An arginine stands out from a largely hydrophobic helical face on the target, a four-helix bundle protein from a Candidatus Aminicenantes bacterium. The binder is a 65-residue minibinder with two helices joined by a loop. All structures and binding effects described here are computed predictions rather than measurements.

Target sequence: MPRIKTTKKHFEIFKIEAERWIRQLGLTEWEVYYSHCKLRLKAQCKYNLIGRNATISLSTEYIDDSIDYDLESDIKRSAFHEVCELLLGPLESMVVQRYALGADDVREETHRIIRRLENFVSNIYKKEHGKSKKCQLQKK

Starting binder sequence: NKELRRLLKEWIRKLNKHYKEAKKAGKKAKSKKEAKKAFKKIVKKIHKDLEEFIRKSEEEVERNQ

Folding the sequences together gives this model.
Amino acid sequence: MPRIKTTKKHFEIFKIEAERWIRQLGLTEWEVYYSHCKLRLKAQCKYNLIGRNATISLSTEYIDDSIDYDLESDIKRSAFHEVCELLLGPLESMVVQRYALGADDVREETHRIIRRLENFVSNIYKKEHGKSKKCQLQKK
Amino acid sequence: NKELRRLLKEWIRKLNKHYKEAKKAGKKAKSKKEAKKAFKKIVKKIHKDLEEFIRKSEEEVERNQ
């Protein structure tokens, strides 16, 4: 499959979107660092719950897997995904590590929540852009 | 938009309340079985609140159409 390189401009879009969601989701107590580096995935969030710090990284390469692929939208979705991992990170520390609940079970439930949130945001975005709205400013 | 942000903040508030409950339940649990039961119960509550948030948010979007 072809790979698309992400630029410094794409990285800035990623950072801005992640910072916006951090504020919206009440995560401003976290010290968050951003990195633009080669990853096996599109993006990554690594965090330390004790220190309340995290690194949210954008991969330098994306996979174009659709005819109507929109890289900027996919980058924004990836940013939201990684911020959701930060939001749900405390769930892992509350029960799992102390009593050996399966890490896979916790991760599965966490990702169910993330996917529902992603779908919701995507649906709201689709409805707002598919209909005339004040936020479009009627410049067209 | 403002109502959607209000609904999201409310869901986040409930999520944080469930995290506090999960932390207390984890400290009280005396076995792996008790801990697993407490975890599943909390996750079920989180999903219930999420479904309500989504429903109210979709209703708000439709009301503005």
């Amino acid at each position: 499959m072809p790979r698309i390189k992400t630029t410094k401009k794409h990285f800035e879009i990623f950072k801005i979107e992640a910072e916006r969601w951090i504020r919206q989701l009440g995560l401003t107590e976290w010290e968050v660092y951003y990195s633009h580096c080669k990853l096996r995935l599109k993006a990554q969030c690594k965090y330390n719950l004790i220190g309340r710090n995290a690194t949210i990284s954008l991969s330098t390469e994306y996979i174009d897997d659709s005819i109507d692929y929109d890289l900027e939208s996919d980058i924004k979705r990836s940013a939201f995904h990684e911020v959701c991992e930060l939001l749900l990170g405390p769930l892992e520390s509350m029960v799992v590590q102390r009593y050996a609940l399966g890490a896979d079970d916790v991760r599965e439930e966490t990702h169910r929540i993330i996917r529902r949130l992603e779908n919701f945001v995507s649906n709201i975005y689709k409805k707002e852009h598919g209909k005339s709205k004040k936020c479009q400013l009627q410049k067209k | 938009n403002k109502e959607l942000r209000r609904l999201l903040k409310e869901w986040i508030r409930k999520l944080n309340k469930h995290y506090k409950e999960a932390k207390k339940a984890g400290k009280k649990a005396k076995s792996k079985k008790e801990a697993k039961k407490a975890f599943k119960k909390i996750v079920k509550k989180i999903h219930k609140d999420l479904e309500e948030f989504i429903r109210k948010s979709e209703e708000e979007v439709e009301r503005n159409q």

At the start, binder helix 1 lies against target Leu25, Leu87, Leu91 and Leu117, while helix 2 runs from the target's Tyr99 loop past Ile113 and Phe120. The arginine, Arg116, pairs with binder Glu51. Every change is made in the binder, and each design is built on and compared with the current lead, initially the starting sequence.

## Design 1

Trp11→Phe with Tyr19→Arg is predicted to be deleterious, and the starting sequence stays the lead. Before the changes, Trp11 rests on target Leu117, while Tyr19 touches target Leu91 and Met94 and hydrogen-bonds to the Leu87 backbone. The variant has no reliably modelled placement, so either the smaller ring or the charge among hydrophobic residues could be responsible.

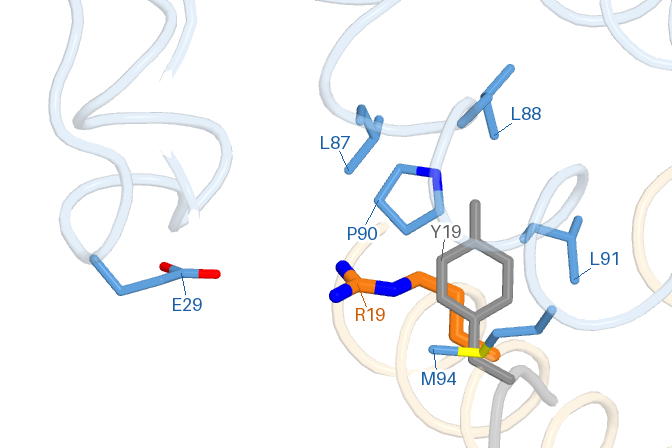
Tyr19→Arg near target Leu87, Leu91 and Met94, with the old side chain gray, the new one orange and target residues blue. Here and below, any dashes link polar atoms that lie close in one sampled model; the discussion ignores those that don't recur across predictions.

## Design 2

Tyr19→Gln and Phe53→Leu together are predicted to be beneficial, and both are carried forward. Gln19 hydrogen-bonds to the target backbone at Leu91 as well as Leu87, and lies against Pro90 and Leu91. Leu53 keeps the contact that phenylalanine made with target Phe120. A flexible amide may suit this stretch of backbone better than a rigid phenol, though the two changes are not separated.

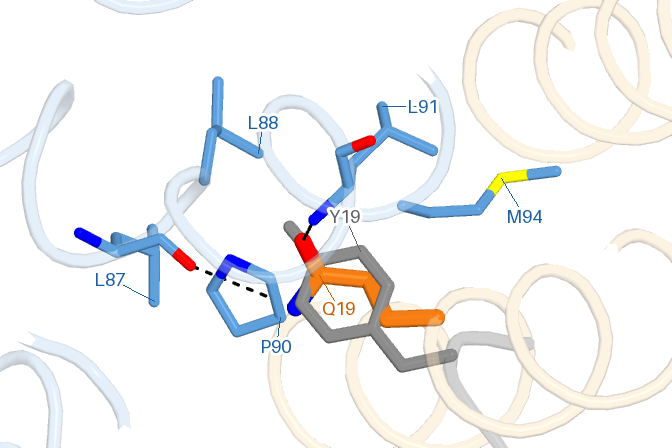
Tyr19→Gln beside target Leu87, Pro90 and Leu91.

## Design 3

The prediction for Asn1→Gln is deleterious, so the lead is unchanged. Asn1 has no persistent contact with the target, and the longer glutamine only brushes target Glu128. These contacts do not explain the loss.

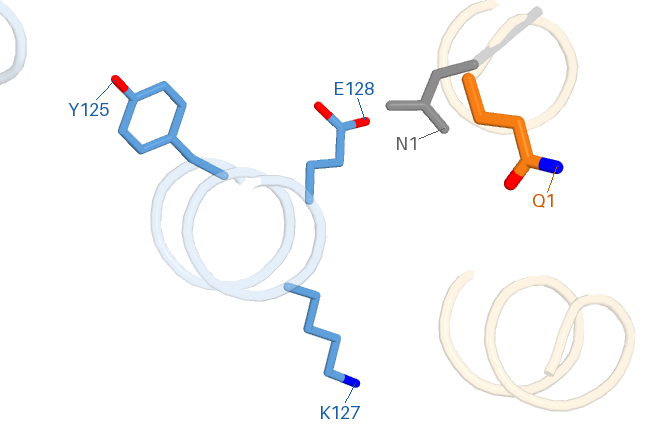
Asn1→Gln near target Lys127 and Glu128.

## Design 4

Combining Ile46→Met with Ser57→Trp is predicted to be strongly deleterious, and neither is kept. In the lead, Ile46 sits on target Ile113 and Ser57 on target Phe120. The variant yields no dependable complex. Tryptophan may be too bulky for the space serine occupies, or methionine may fit less snugly than the branched isoleucine.

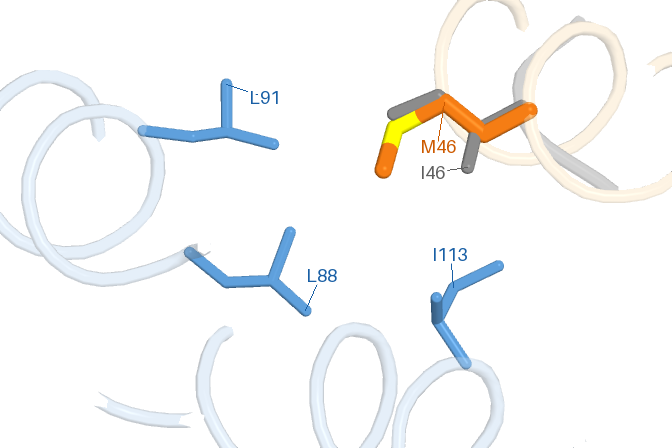
Ile46→Met with target Leu88, Leu91 and Ile113.

## Design 5

Phe39→Met is predicted to be deleterious and is dropped. The phenyl ring spans target Leu91, Met94, Val95, Val106 and Glu109, whereas methionine holds only Leu91 and Val95. This broad patch probably needs a wide side chain to cover it.

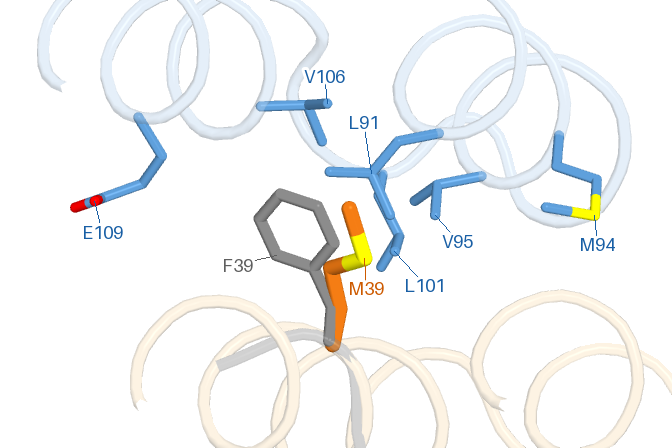
Phe39→Met among target Leu91, Met94, Val95, Val106 and Glu109.

## Design 6

For Ile12→Phe with Gln19→Tyr, the predicted effect is strongly deleterious, and the lead stands. The lead's Ile12 meets target Leu25, and its Gln19 bonds to the backbone of target Leu87 and Leu91. No trustworthy arrangement emerges for the variant. Since the starting binder accommodates Tyr19, crowding by Phe12 is a plausible but unproven cause.

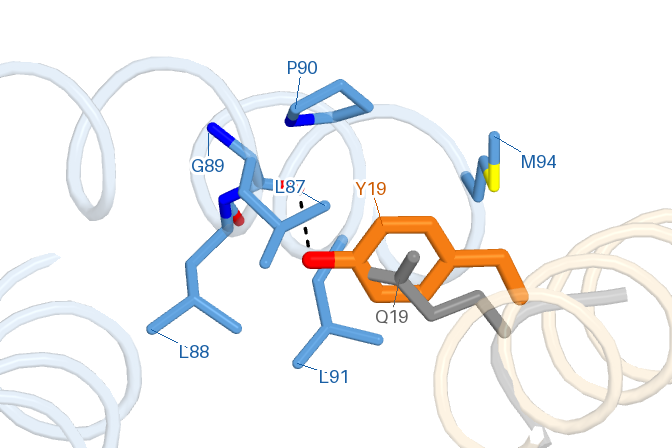
Gln19→Tyr beside target Leu87, Pro90 and Leu91.

## Design 7

Lys23→Gln plus Lys36→Arg is predicted to be beneficial, and this design becomes the current lead. Lys23 only grazes target Met94, while Gln23 settles against target Pro90. Arg36 preserves lysine's salt bridge to target Asp105 but gives up its contact with Leu101. The binder's Gly26 also gains a backbone hydrogen bond to target Arg98. The gain could come from closer packing at 23 or from arginine's good geometric match to a carboxylate.

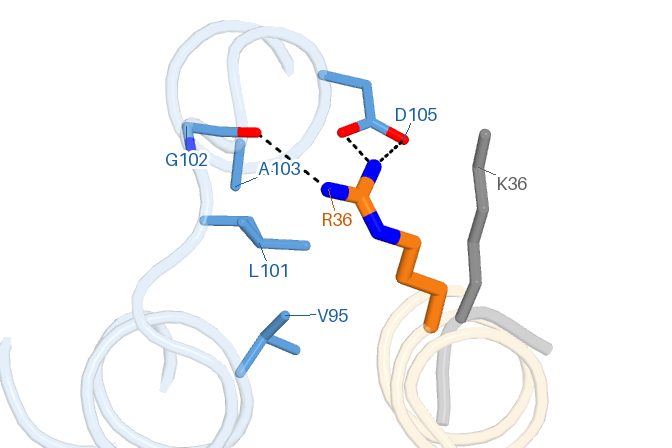
Lys36→Arg near target Leu101 and Asp105.

## Design 8

Ile12→Met paired with Ala35→Gly is predicted to be strongly deleterious, and both are discarded. Ile12 normally lies against target Leu25 and Leu87, and Ala35 against target Tyr99. The variant cannot be placed with confidence. Glycine removes a methyl group and tends to destabilize helices, while methionine is more flexible than isoleucine, so either could contribute.

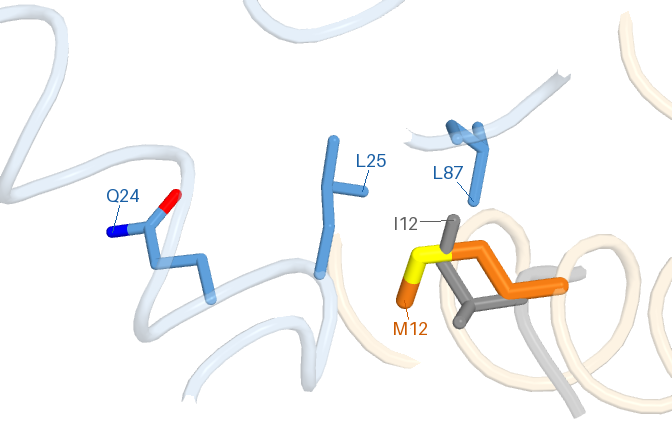
Ile12→Met near target Leu25 and Leu87.

## Design 9

With Arg5→Leu and Gly26→Ser, the predicted effect is beneficial, and both join the lead. Arg5 scarcely reaches target Gln24, but Leu5 nestles against target Trp21 and Ile124. Ser26 lacks glycine's backbone bond to target Arg98 and only skims Arg98 and Met94. Elsewhere, binder Leu8 gains target Phe120 and Trp11 gains Ile113, while binder Ile54 loses Phe120. The new hydrophobic contact at 5 is the likelier source of the gain, although it is not tested alone.

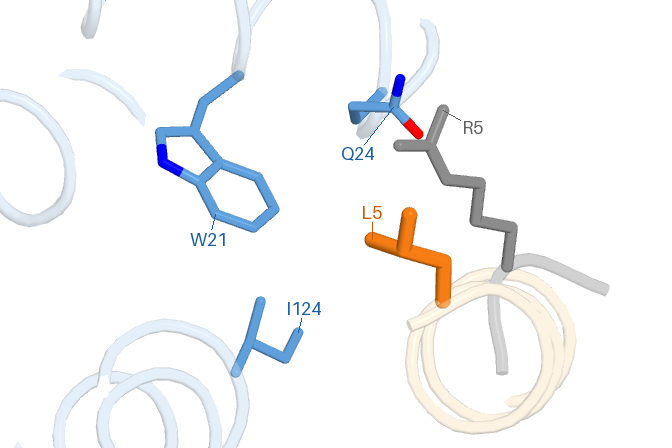
Arg5→Leu with target Trp21, Gln24 and Ile124.

## Design 10

Ala22→Trp with Arg36→Met comes out neutral in the prediction, so the lead is retained. Where alanine hardly meets target Leu91, tryptophan covers Leu91 and Val95 and hydrogen-bonds to the Leu91 backbone. Met36 cannot form the salt bridge to target Asp105, and binder Gln19 loses its packing against Leu91. Gains and losses may cancel.

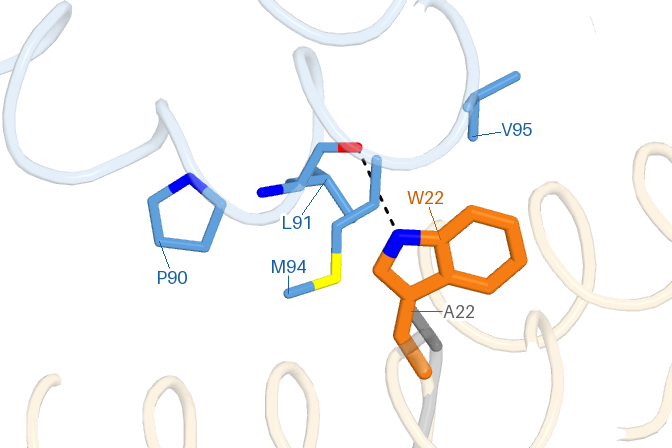
Ala22→Trp near target Leu91 and Val95.

## Design 11

Leu50→Met and Leu53→Phe are jointly predicted to be neutral and are not adopted. Met50 keeps leucine's contacts with target Ile113 and Arg116 and adds Leu117. Either residue at 53 rests on target Phe120. This stretch seems to tolerate some variation among hydrophobic side chains.

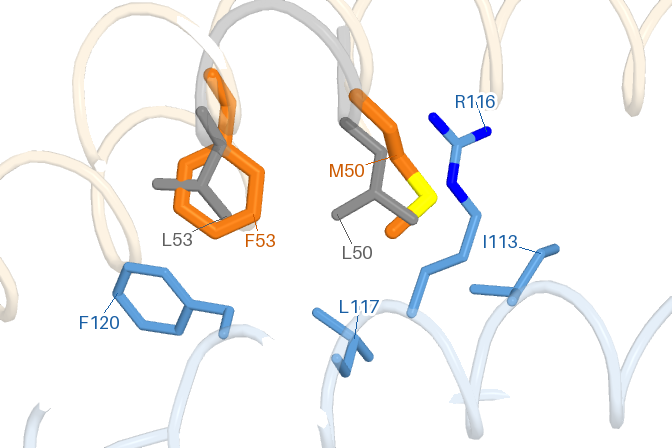
Leu50→Met and Leu53→Phe along target Ile113, Arg116, Leu117 and Phe120.

## Design 12

A deleterious effect is predicted for Gln19→Met with Gln23→Lys, leaving the lead as it is. Met19 touches target Pro90, but its side chain cannot replace glutamine's hydrogen bonds to the target backbone at Leu87 and Leu91. Lys23 contacts target Met94, where glutamine lightly met Pro90. The missing bonds offer a reasonable explanation, though Lys23 may share responsibility.

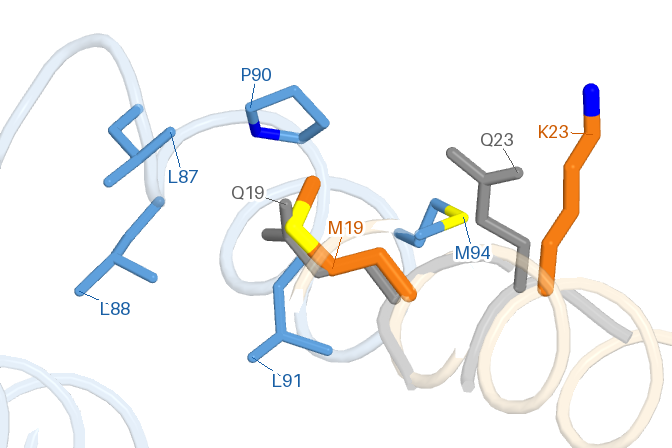
Gln19→Met and Gln23→Lys near target Leu87, Pro90, Leu91 and Met94.

## Design 13

Leu5→Ile together with Leu15→His is predicted to be strongly deleterious and is set aside. Ile5 loses target Trp21 and makes only glancing contact with Gln24 and Ile124. His15 keeps target Leu87 but loses Leu88, and binder Gln19 loses both its hydrogen bonds to the target backbone. A polar ring against these leucines, a differently branched residue at 5, or both may unseat helix 1.

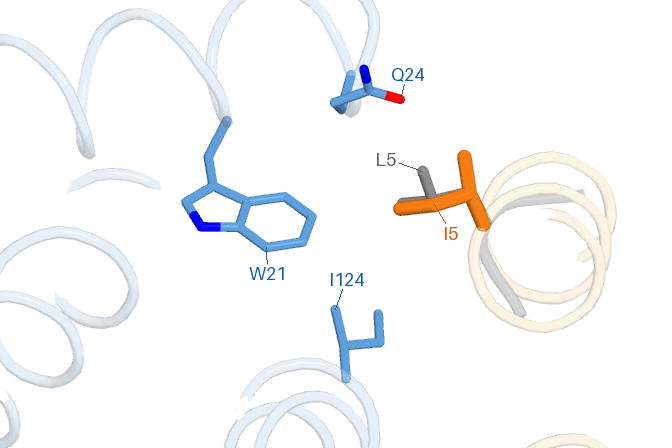
Leu5→Ile with target Trp21, Gln24 and Ile124.

## Design 14

Ala22→Val plus Val61→Phe is predicted to be neutral, and the lead carries on without them. Val22 packs against target Met94 and Phe61 against target Lys126, where the old residues only grazed target Leu91 and Asn123, respectively. Binder Gln19 again loses its packing on Leu91. Extra bulk at these spots appears to bring no net gain.

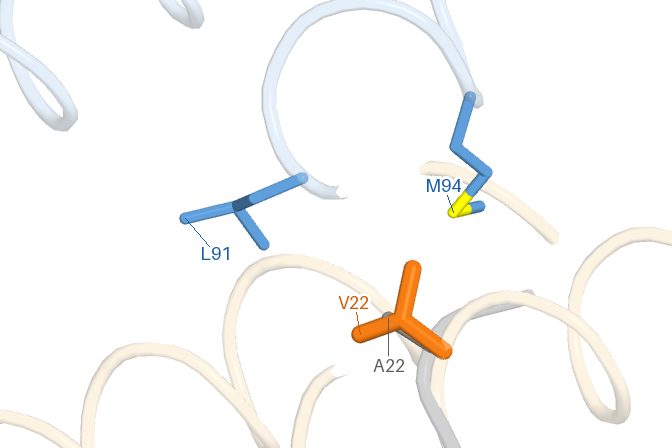
Ala22→Val near target Leu91 and Met94.

## Design 15

The pair Leu5→Met and Ala35→Phe is predicted to be deleterious and is not kept. Met5 holds target Trp21 but trades Ile124 for Gln24. Phe35 extends alanine's contact with target Tyr99 to Met94, Val95 and Leu101. More contact does not make a better design here, perhaps because the ring crowds the target loop or because Ile124 is lost.

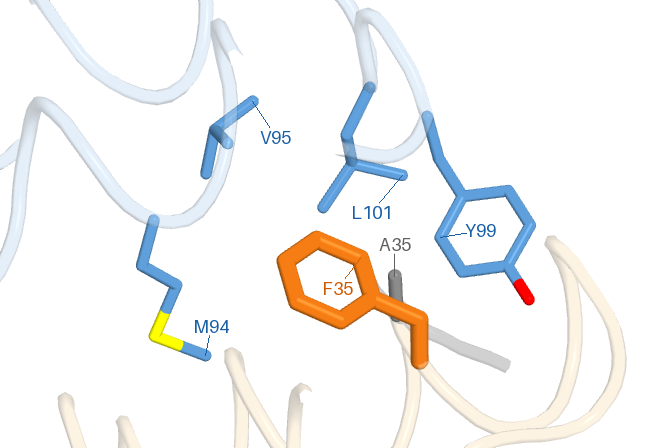
Ala35→Phe among target Met94, Val95, Tyr99 and Leu101.

## Design 16

Asn1→Asp with Phe39→Ile is predicted to be deleterious, so the current lead remains. Asn1, which in this lead lies against target Lys127, gives way to a negative charge near target Glu128. Ile39 retains only target Val95, losing Leu91, Val106 and Glu109. Repulsion may contribute, and the reduced coverage echoes that of Met39.

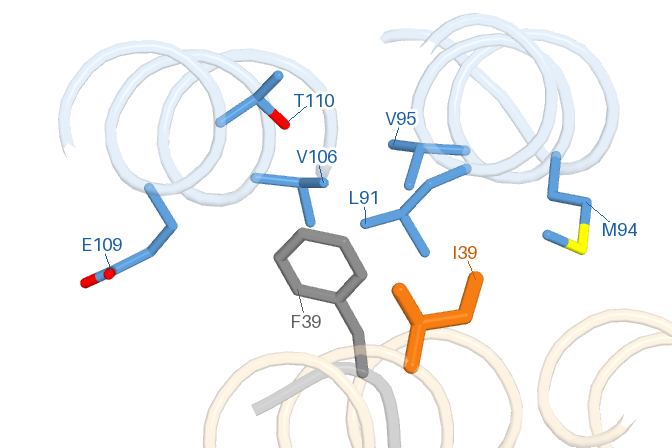
Phe39→Ile among target Leu91, Val95, Val106 and Glu109.

## Design 17

Leu5→Glu and Lys9→Leu give a deleterious prediction, and neither goes forward. Glu5 abandons leucine's contacts with target Trp21 and Ile124 and brings a like charge near target Glu128. Both lysine and leucine at 9 just brush target Gln24, which points to position 5 as the more probable cause.

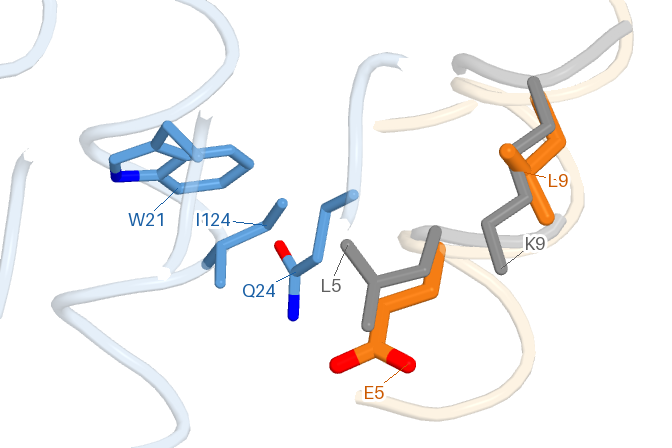
Leu5→Glu and Lys9→Leu near target Trp21, Gln24 and Ile124.

## Design 18

Glu51→Asp is predicted to be beneficial and enters the lead. Both acids form a salt bridge with target Arg116. Elsewhere, binder Gln19 stops packing on target Leu91, and binder Lys32 and Ala35 lose target Tyr99. The shorter side chain might hold the bridge with less flexibility, but the contacts themselves do not account for the gain.

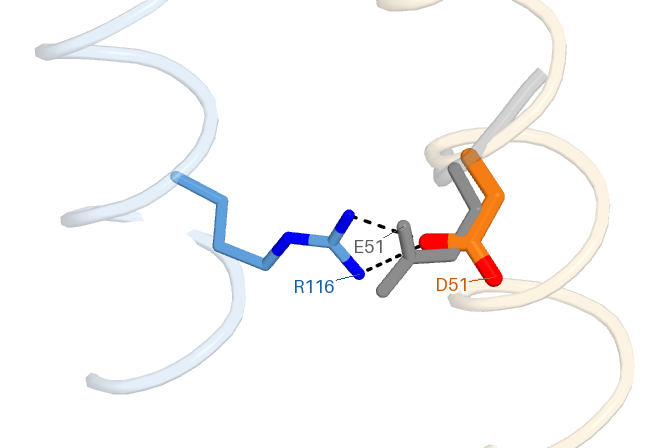
Glu51→Asp beside target Arg116.

## What the target wants

Design 18 is the best overall, with a confidently modelled interface and a large predicted improvement over the start. It carries Arg5→Leu, Tyr19→Gln, Lys23→Gln, Gly26→Ser, Lys36→Arg, Glu51→Asp and Phe53→Leu.

Final binder sequence: NKELLRLLKEWIRKLNKHQKEAQKASKKAKSKKEARKAFKKIVKKIHKDLDELIRKSEEEVERNQ

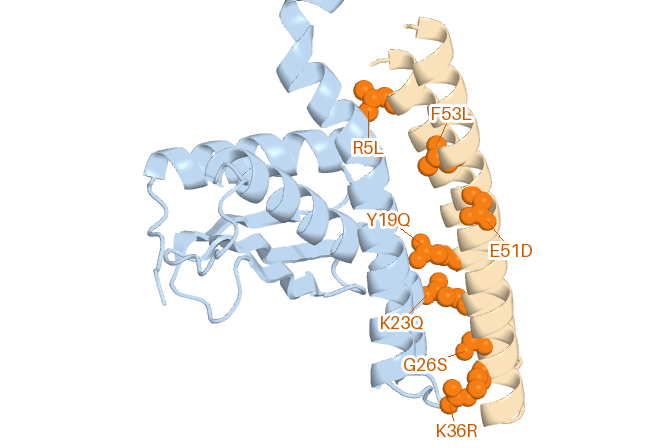
The final complex, with the target pale blue, the binder pale orange and side chains that differ from the start as orange spheres.

On binder helix 1, the predictions favor leucine at 5 against target Trp21 and Ile124, with hydrophobic Leu8, Trp11, Ile12 and Leu15 covering target Leu25, Leu87, Leu88, Leu117 and Phe120. They favor glutamine at 19, bonded to the target backbone at Leu87 and Leu91, with Gln23 beside target Pro90. Most of this evidence comes from paired changes, so individual contributions remain uncertain.

On helix 2, single changes support phenylalanine over methionine at 39, spanning the target patch around Leu91 and Val106, and aspartate over glutamate at 51, facing target Arg116. The best design also pairs Arg36 with target Asp105 and sets Ile46, Leu50 and Leu53 along target Ile113, Arg116 and Phe120.

The predictions argue against smaller side chains at binder position 39 and acids at 1 or 5, near target Glu128. They also suggest caution with replacing Ile12 or putting histidine at 15, glycine at 35 or tryptophan at 57, all of which feature in strongly deleterious pairs. Added bulk at 22, 35 or 61 makes new contacts but brings no predicted benefit in the combinations tried.